Ranking variants of a minibinder against a bacterial DUF4194 protein

Our target is a bacterial DUF4194 domain-containing protein.

Here is its sequence: MKHSMDDEDLAPSPAEPPGPAAAPDLSVLLIGLLKGVLYREADERQWSGLLQLQARVREYVAVLALELVLDEAEGYAFLRGRPEPADDDPAPRLPRLVARRPLSYPVSLLLALLRKKLAEFDAGGGDTRLVLGRDDIVELVRVFLPEGPNEARLIDQIETHINKVVELGFLARLKPASASATAPASFEVRRILKAFVDAQWLADFDARLAAYRAALADGKETPSDEP

And here is the starting minibinder: GEERRLELAEELKRRLQRRLVVREGTASVKDGLAAFIFIAEDPRGRPRFFVFFLMIDPDDDEEDLSRDFQEMAEGMLEYGARPRQ

This is the structural model for those sequences.
């Protein structure tokens, strides 16, 4: 149905060479990419410039042993280290998406659960922004928490893990609409998480989670002789 | 290089397999990031779920990585559905 698509009704200029007089600024694009993730929704004009200049960007950053990762469907782009360095002495490393030290178990678990939630959200036809409250995030992890007196302690520690995920850039803390001290905290799940936990790792996680849940159901009648 | 990263990830997997009965799971490396996603049994036969993400550099010390990996695995002990009678 052609009437459902504006850009199809306004088909791009067919085969006309564009005038280069207003070309996007390559330096601005490179500086932005060196600082972090570029999102289409944050600056659509800069995004369009990136699409036009991506070959130049790839060429330039390759000298620095970097690779442009651009996902047009998801609307993000960033630089990462190349798998095979161009020389033996690569340029100084850019900030990493993941800290050099390993992520703790609860942070790793939370990242995988958030990635799973994002996939479910996308499959359910939601908009482009998945927003979760603190309690929603706690519920994702609660299945893994022990019953009893340690549950409250571990729930309190989940705040620390959420803050770590925000620091890593996979959650964005949203400001409350009111200055009320009781306003609930809200977090956007950033789509860059799909680049960190990709579809293959999500599929592996889902398969192992299902097997884990089946194993737990089989063992629900744990003997009373456990220490 | 990338070969060294894979060697380190495989060594970490082998060390874990010496301590636990790994039932199902993968260890893979992509862009210097290793993912370890397993189900296993502890020595008492209780199911355990591993999901760990670890950045590996080719010049990382294997014993430092192994220590960090062990700490992550021990952190798992506080998490897990353990029905109480």
């Amino acid at each position: 149905m052609k009437h459902s698509m504006d850009d199809e009704d306004l088909a791009p200029s067919p085969a006309e060479p564009p005038g280069p007089a207003a070309a996007p600024d390559l330096s601005v694009l490179l500086i932005g990419l060196l600082k972090g993730v570029l999102y289409r929704e944050a600056d659509e004009r800069q995004w369009s410039g990136l699409l036009q200049l991506q070959a130049r960007v790839r060429e330039y950053v390759a000298v620095l042993a970097l690779e442009l990762v651009l996902d047009e469907a998801e609307g993000y782009a960033f630089l990462r280290g190349r798998p095979e360095p161009a020389d033996d002495d690569p340029a100084p490393r850019l900030p990493r998406l993941v800290a050099r030290r390993p992520l703790s178990y609860p942070v790793s678990l939370l990242l995988a659960l958030l990635r799973k939630k994002l996939a479910e959200f996308d499959a359910g036809g939601g908009d482009t922004r998945l927003v979760l409250g603190r309690d929603d995030i706690v519920e994702l992890v609660r299945v893994f928490l022990p019953e009893g007196p340690n549950e409250a302690r571990l729930i309190d520690q989940i705040e620390t893990h959420i803050n770590k995920v925000v620091e890593l850039g996979f959650l964005a803390r949203l400001k409350p609409a009111s200055a009320s001290a009781t306003a609930p905290a809200s977090f956007e799940v950033r789509r860059i998480l799909k680049a960190f936990v990709d579809a293959q790792w999500l599929a592996d996680f889902d398969a192992r989670l299902a097997a884990y849940r089946a194993a737990l159901a089989d063992g629900k009648e744990t003997p009373s002789d456990e220490p | 290089g990338e070969e060294r990263r894979l060697e380190l990830a495989e060594e970490l997997k082998r060390r874990l397999q010496r301590r636990l009965v790994v039932r199902e799971g993968t260890a893979s490396v992509k862009d210097g990031l290793a993912a370890f996603i397993f189900i296993a049994e502890d020595p008492r036969g209780r199911p355990r779920f591993f999901v760990f993400f670890l950045m590996i550099d080719p010049d990382d010390d294997e014993e430092d990585l192994s220590r960090d990996f062990q700490e992550m695995a021990e952190g798992m002990l506080e998490y897990g559905a353990r029905p109480r009678q």

Every structure and change in binding that follows is a computer prediction, not a laboratory measurement.

Round one is R84K. With this substitution, predicted binding holds steady. The binder's loop residue Arg84 has no lasting partner, and lysine only grazes target Glu226, while binder Ala81 loses a backbone hydrogen bond to target Tyr212. The starting design remains the parent sequence, meaning the best so far, from which the next variant is made.

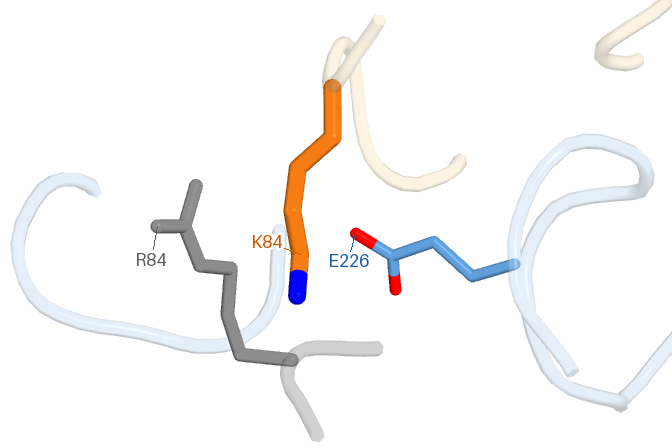
R84K near target Glu226, with the old binder laid onto the new pose, the old side chain gray, the new one orange and the target blue. These views use one predicted model apiece and draw its polar contacts as dashes; the text follows the consensus of the predictions, so the two can differ.

Should the binder carry F49H+G80M, its predicted affinity will fall sharply. Binder Phe49, on the third strand, lies against target Phe205, Arg208, Leu209 and Tyr212, and loop residue Gly80 bonds backbone to backbone with target Phe144. The variant cannot be placed reliably. A polar ring in a greasy patch could be responsible, as could bulk replacing glycine.

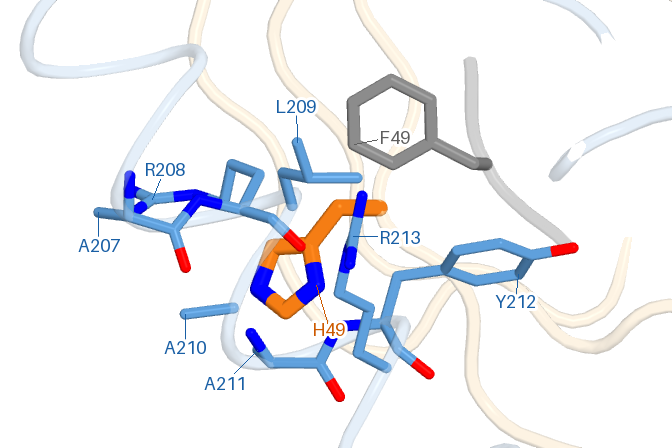
F49H laid onto the earlier pose, near target Arg208, Leu209 and Tyr212.

Should K30N be adopted, the target is expected to be held far more tightly. On the binder's first strand, Lys30 forms a salt bridge with target Asp198 and leans on Trp201, whereas asparagine hydrogen-bonds to Asp198. The binder shifts, giving up some contacts and bringing its Phe50, Val51 and Leu54 against target Tyr105, Trp201 and Arg101, respectively. That resettling may matter more than the new bond itself. This becomes the parent sequence.

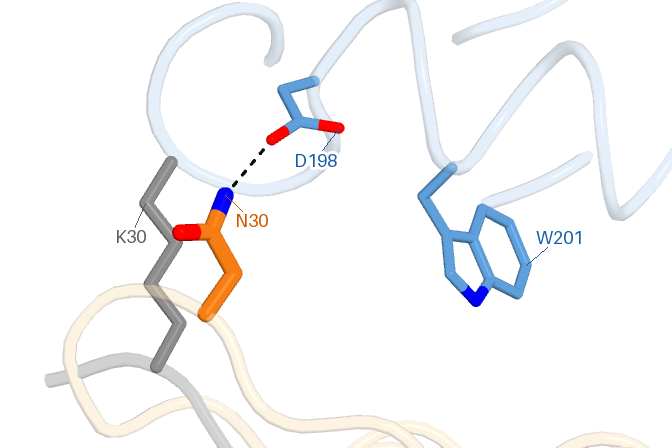
K30N with target Asp198 and Trp201.

The modeled complex suggests that R48W+R67W, versus the parent sequence, greatly loosens binding. Binder Arg48, on the third strand, brushes target Asn150 and Tyr212, and tryptophan skims only the latter. On the second helix, replacing Arg67 removes a like charge near target Arg101 but offers no stable contact in return. The pose moves, perhaps to accommodate the bulky rings, though we cannot separate their effects.

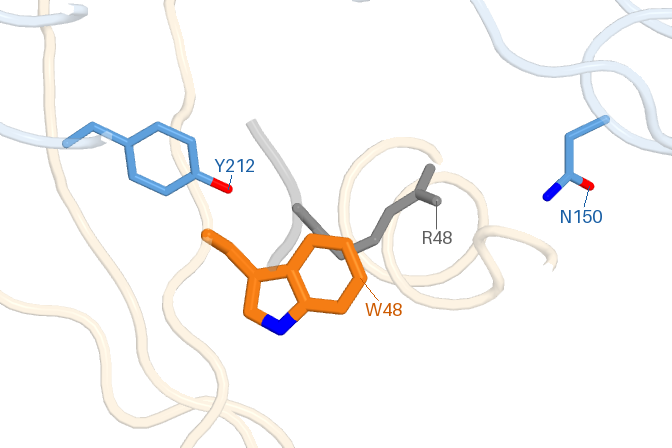
R48W with target Asn150 and Tyr212.

In round five, F49L+M55I leaves an equally good binder, by prediction. Leucine keeps target Phe144 and Tyr212 but gives up Phe205, Arg208, Leu209 and the backbone hydrogen bond to Tyr105. Further along the binder strand, Ile55 trades methionine's contact with target Val98 for glancing ones with Ala99 and Arg100. Binder Val51 moves from target Leu109 to Phe205, possibly compensating for the missing ring. Neither substitution is kept.

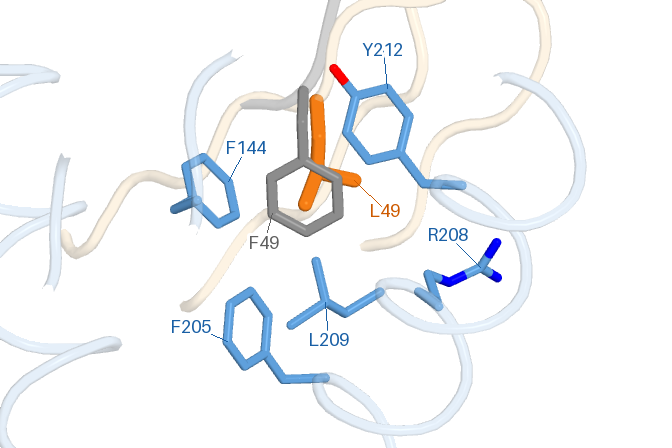
F49L among target Phe144, Phe205, Arg208, Leu209 and Tyr212.

With A35G, computed binding is about the same. Binder Ala35, on the second strand, rests on target Trp201, which glycine hardly reaches, and binder Phe49 slips off target Phe144. The methyl group appears dispensable, but removing it gains nothing, so the parent sequence stands.

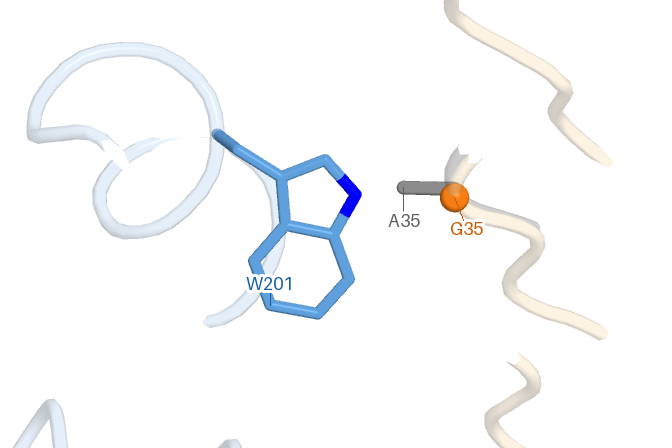
A35G beside target Trp201.

Should the binder carry T26G+F49V, its modeled affinity will hold steady. Position 26, on the first strand, just skims target Arg208 either way. Valine at 49 keeps the backbone bond to target Tyr105 and contact with Phe144 and Tyr212, while binder Val51 again picks up target Phe205. A smaller hydrophobic residue seems tolerable at 49, although we do not carry this pair forward.

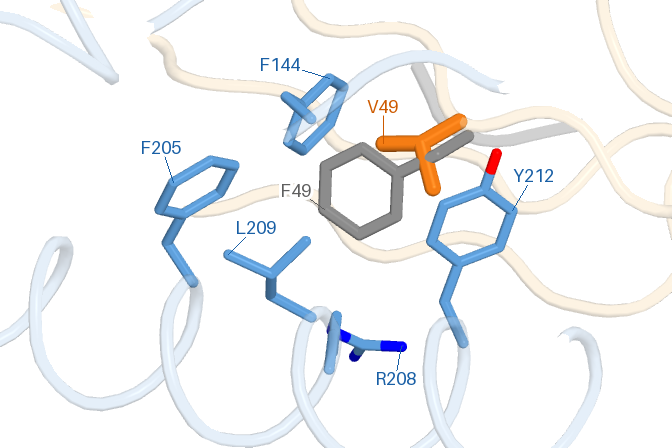
F49V among target Phe144, Phe205, Arg208, Leu209 and Tyr212.

Should V51I+E71Q be adopted, the target is predicted to be held equally tightly. On the third strand, isoleucine retains valine's contacts with target Ser108, Leu109 and Trp201 and adds Phe205. On the second helix, Gln71 stays against target Pro102 and bonds to its backbone. Binder Met55, meanwhile, loses target Val98. Added contacts need not mean a better design, and the parent sequence stays.

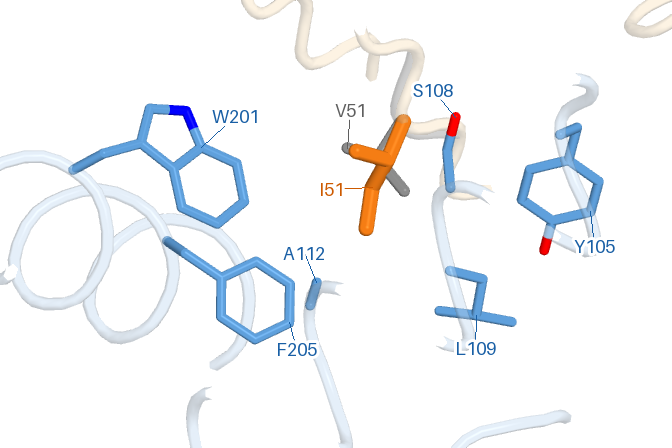
V51I with target Ser108, Leu109, Trp201, Phe205 and their neighbors.

The modeled complex suggests that D31P+P47I loosens binding severely. In the parent sequence, loop residue Asp31 makes a salt bridge with target Arg80, and Pro47, on the third strand, nestles against target Tyr212, Ala215 and Leu216. The variant has no trustworthy pose. Losing the charge might hurt, and so might adding or removing a proline, which alters the shapes a backbone can take.

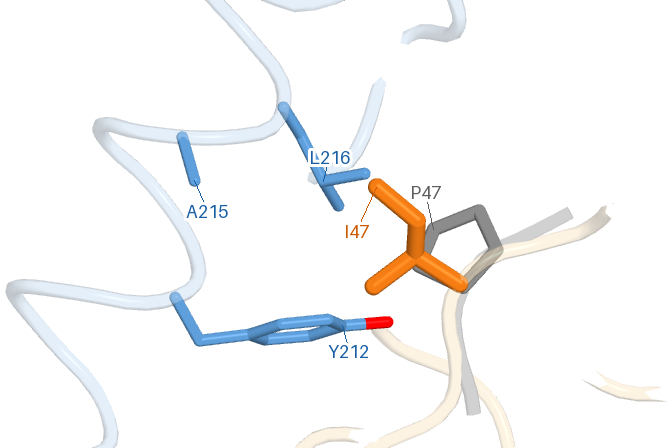
P47I with target Tyr212, Ala215 and Leu216.

In round ten, Y79F leaves the design an equally good predicted binder. Tyr79, on the binder's second helix, touches target Tyr105, Pro106 and Asn150. Phenylalanine does too, adding Leu154 while the backbone bond to Asn150 disappears. The ring seems to matter more than the hydroxyl. The parent sequence keeps its tyrosine.

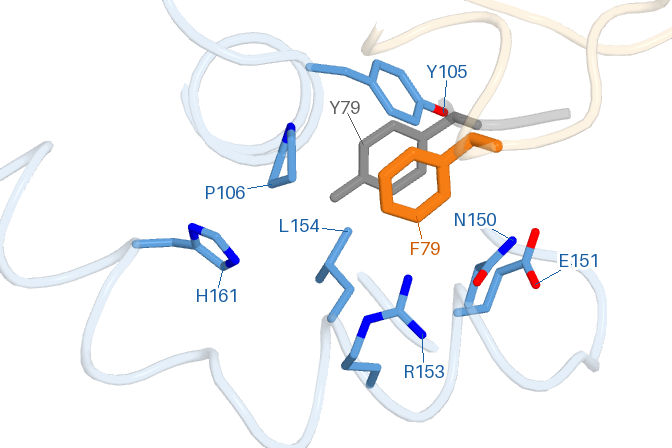
Y79F with target Tyr105, Pro106, Asn150, Leu154 and their neighbors.

With L33I+F50H, modeled binding is essentially unchanged. On the second strand, isoleucine sits against target Phe196 just as leucine does. On the third, histidine keeps only a trace of Phe50's contact with target Tyr105, and binder Tyr79 loses its backbone bond to target Asn150. Those interactions look expendable here, and we keep the parent sequence.

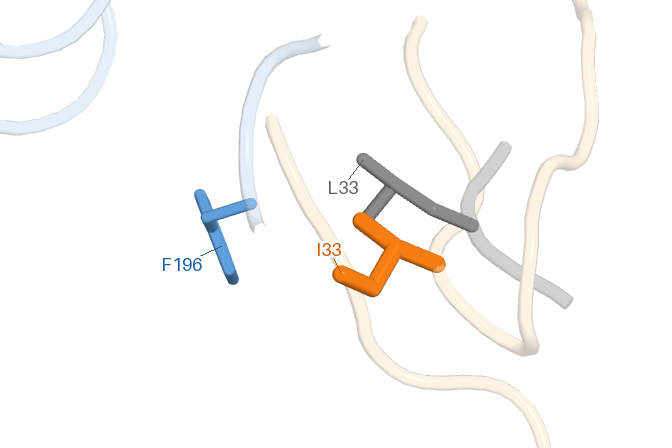
L33I beside target Phe196.

Should the binder carry D61T+D68F, its predicted affinity will rise. Loop position 61 has no persistent contact before or after. On the second helix, Asp68 meets only target Pro102, whereas phenylalanine spreads across Arg100, Arg101 and Pro102. Binder Arg67 now bonds to the backbone of target Arg100, and binder Glu71 reaches Arg101. An aromatic face suits proline rings and long arginine side chains, so Phe68 is a plausible explanation, but it is not tested alone. Both substitutions enter the parent sequence.

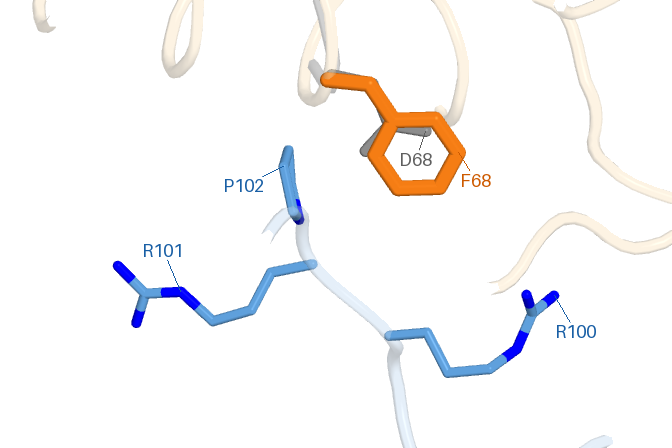
D68F with target Arg100, Arg101 and Pro102.

Should L8K+N30K be adopted, the target is expected to be held just as tightly. Position 8, on the first helix, makes no regular contact either way. Restoring Lys30 replaces the hydrogen bond to target Asp198 with a salt bridge. Notice that this does not undo the large predicted gain of round three. The surrounding sequence now differs, but the contacts do not settle why that matters. We stay with Leu8 and Asn30.

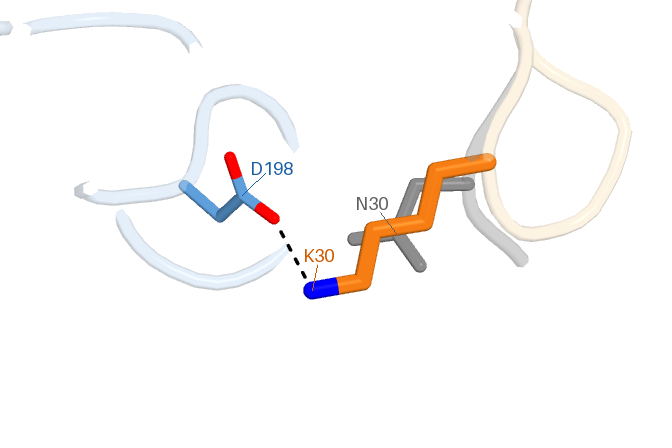
N30K beside target Asp198.

The modeled complex suggests that L54P, versus the parent sequence, loosens binding. Leu54, on the third strand, presses against target Pro102, which the new proline scarcely meets. Next door, binder Phe53 loses its backbone pairing with target Leu103. Binder Phe52 also leaves target Ser104, and binder Asn30 releases target Asp198. Proline fits strands poorly, so the damage probably extends to the backbone's shape.

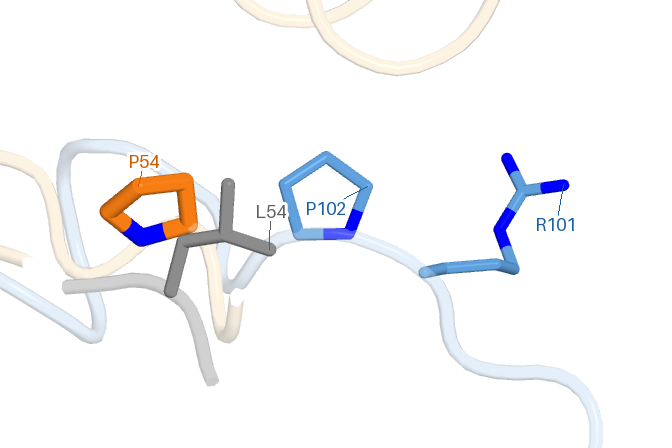
L54P with target Arg101 and Pro102.

In round fifteen, F49R+D60N leaves a weaker predicted binder. Arginine keeps the backbone bond to target Tyr105 and adds a bond to the backbone of Phe144, but abandons Phe205, Arg208 and Leu209. In the binder's loop, Asn60 forfeits aspartate's salt bridges with target Arg96 and Arg100, although binder Asp59 takes up Arg96. Either a charge in a hydrophobic patch or the lost pairing could explain the drop.

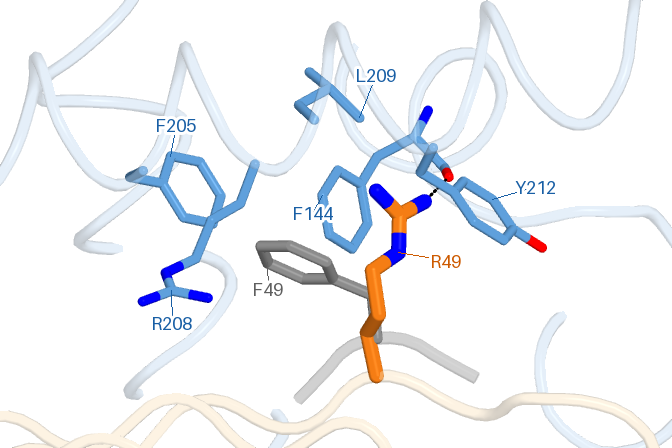
F49R among target Phe144, Phe205, Arg208, Leu209 and Tyr212.

With G1S+P58S, computed binding holds steady. Binder Gly1 only grazes target Glu84, and loop residue Pro58 has no settled partner. Both serines hydrogen-bond to Glu84, and Ser1 also bonds to target Asp87. Such bonds in flexible regions may do little more than replace bonds to water. The parent sequence is unchanged.

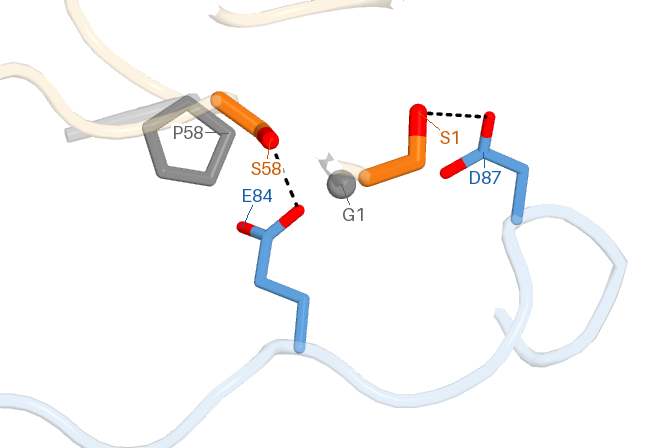
G1S+P58S with target Glu84 and Asp87.

Should the binder carry I37Y+F49Y, its modeled affinity will fall. Ile37, on the second strand, lies against target Trp201, Phe205 and Arg208. Tyrosine exchanges the packing on Trp201 for a bond to its backbone and reaches Asp204. Binder Tyr49 keeps all of phenylalanine's partners. That points toward position 37, although a hydroxyl in the hydrophobic surroundings of 49 could also cost something.

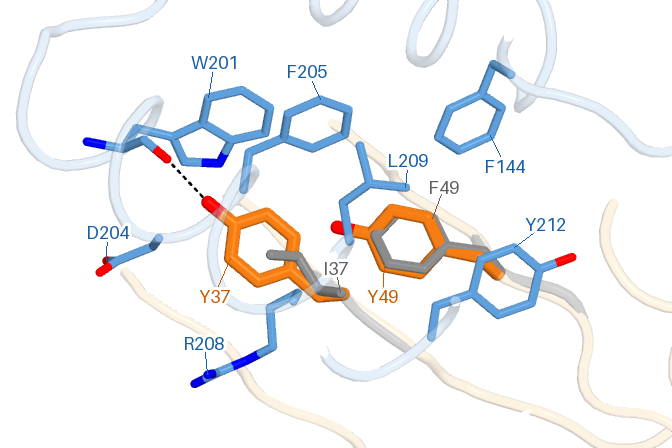
I37Y+F49Y with target Phe144, Trp201, Asp204, Phe205, Arg208, Leu209 and Tyr212.

Should G1H+V51W be adopted, the target is predicted to be held more weakly. His1 turns a faint contact with target Glu84 into a hydrogen bond. Trp51, on the third strand, loses target Leu109 and reaches Ala112 and Phe205, while binder Ile37 comes away from target Trp201 and Phe205. Since isoleucine is tolerated at 51, crowding by the much larger ring seems likely, though His1 cannot be excluded.

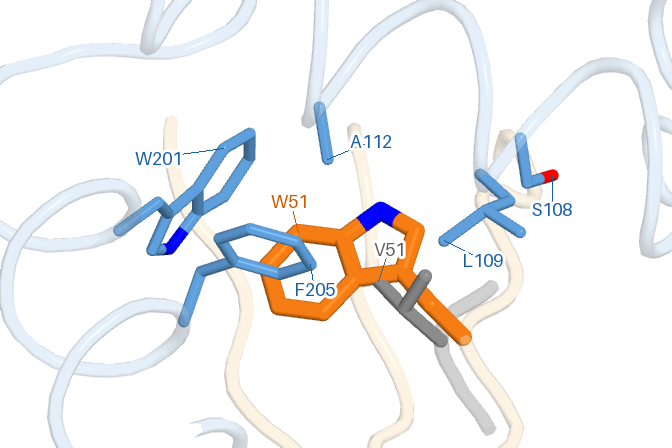
V51W with target Ser108, Leu109, Ala112, Trp201 and Phe205.

The best design overall is therefore that of round twelve, carrying K30N+D61T+D68F. It is predicted to bind far better than the start, with a confidently modeled interface.

Here is its sequence: GEERRLELAEELKRRLQRRLVVREGTASVNDGLAAFIFIAEDPRGRPRFFVFFLMIDPDDTEEDLSRFFQEMAEGMLEYGARPRQ

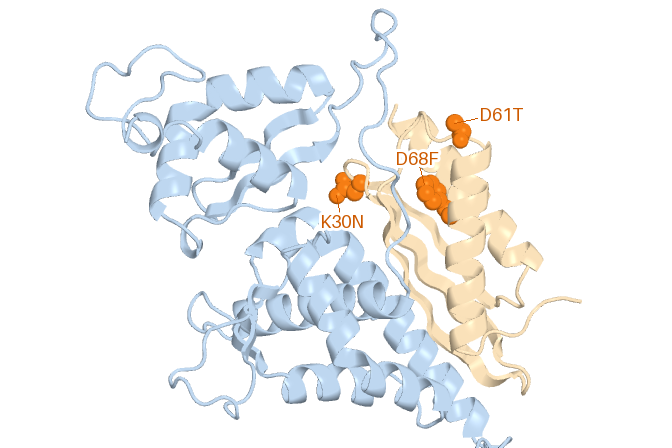
The final complex, with the target pale blue, the binder pale orange and the side chains of K30N+D61T+D68F as orange spheres.

So what does this target want? The predictions favor a hydrophobic sheet face, with binder Ile37, Pro47, Phe49, Val51 and Phe53 covering the target helices around Leu109, Trp201, Phe205 and Tyr212. Position 49 accepts phenylalanine, leucine or valine, and 51 accepts valine or isoleucine. They also favor a regular third strand, with Leu54 in place and Phe53 paired to the backbone of target Leu103.

Around that core, the favored binder has an aromatic ring at 68 against target Arg100 to Pro102, another at 79 near target Tyr105, and acidic residues at 31 and 60 facing target arginines. Asparagine at 30 suits target Asp198, although its advantage over lysine appears to depend on the rest of the sequence.

The predictions argue most directly against proline at binder position 54. With less certainty, because these substitutions come in pairs, they discourage polar or charged residues at 49, large rings at 37, 48, 51 and 67, and replacing Asp31, Pro47, Asp60 or Gly80. Extra hydrogen bonds at the fringe bring no predicted gain.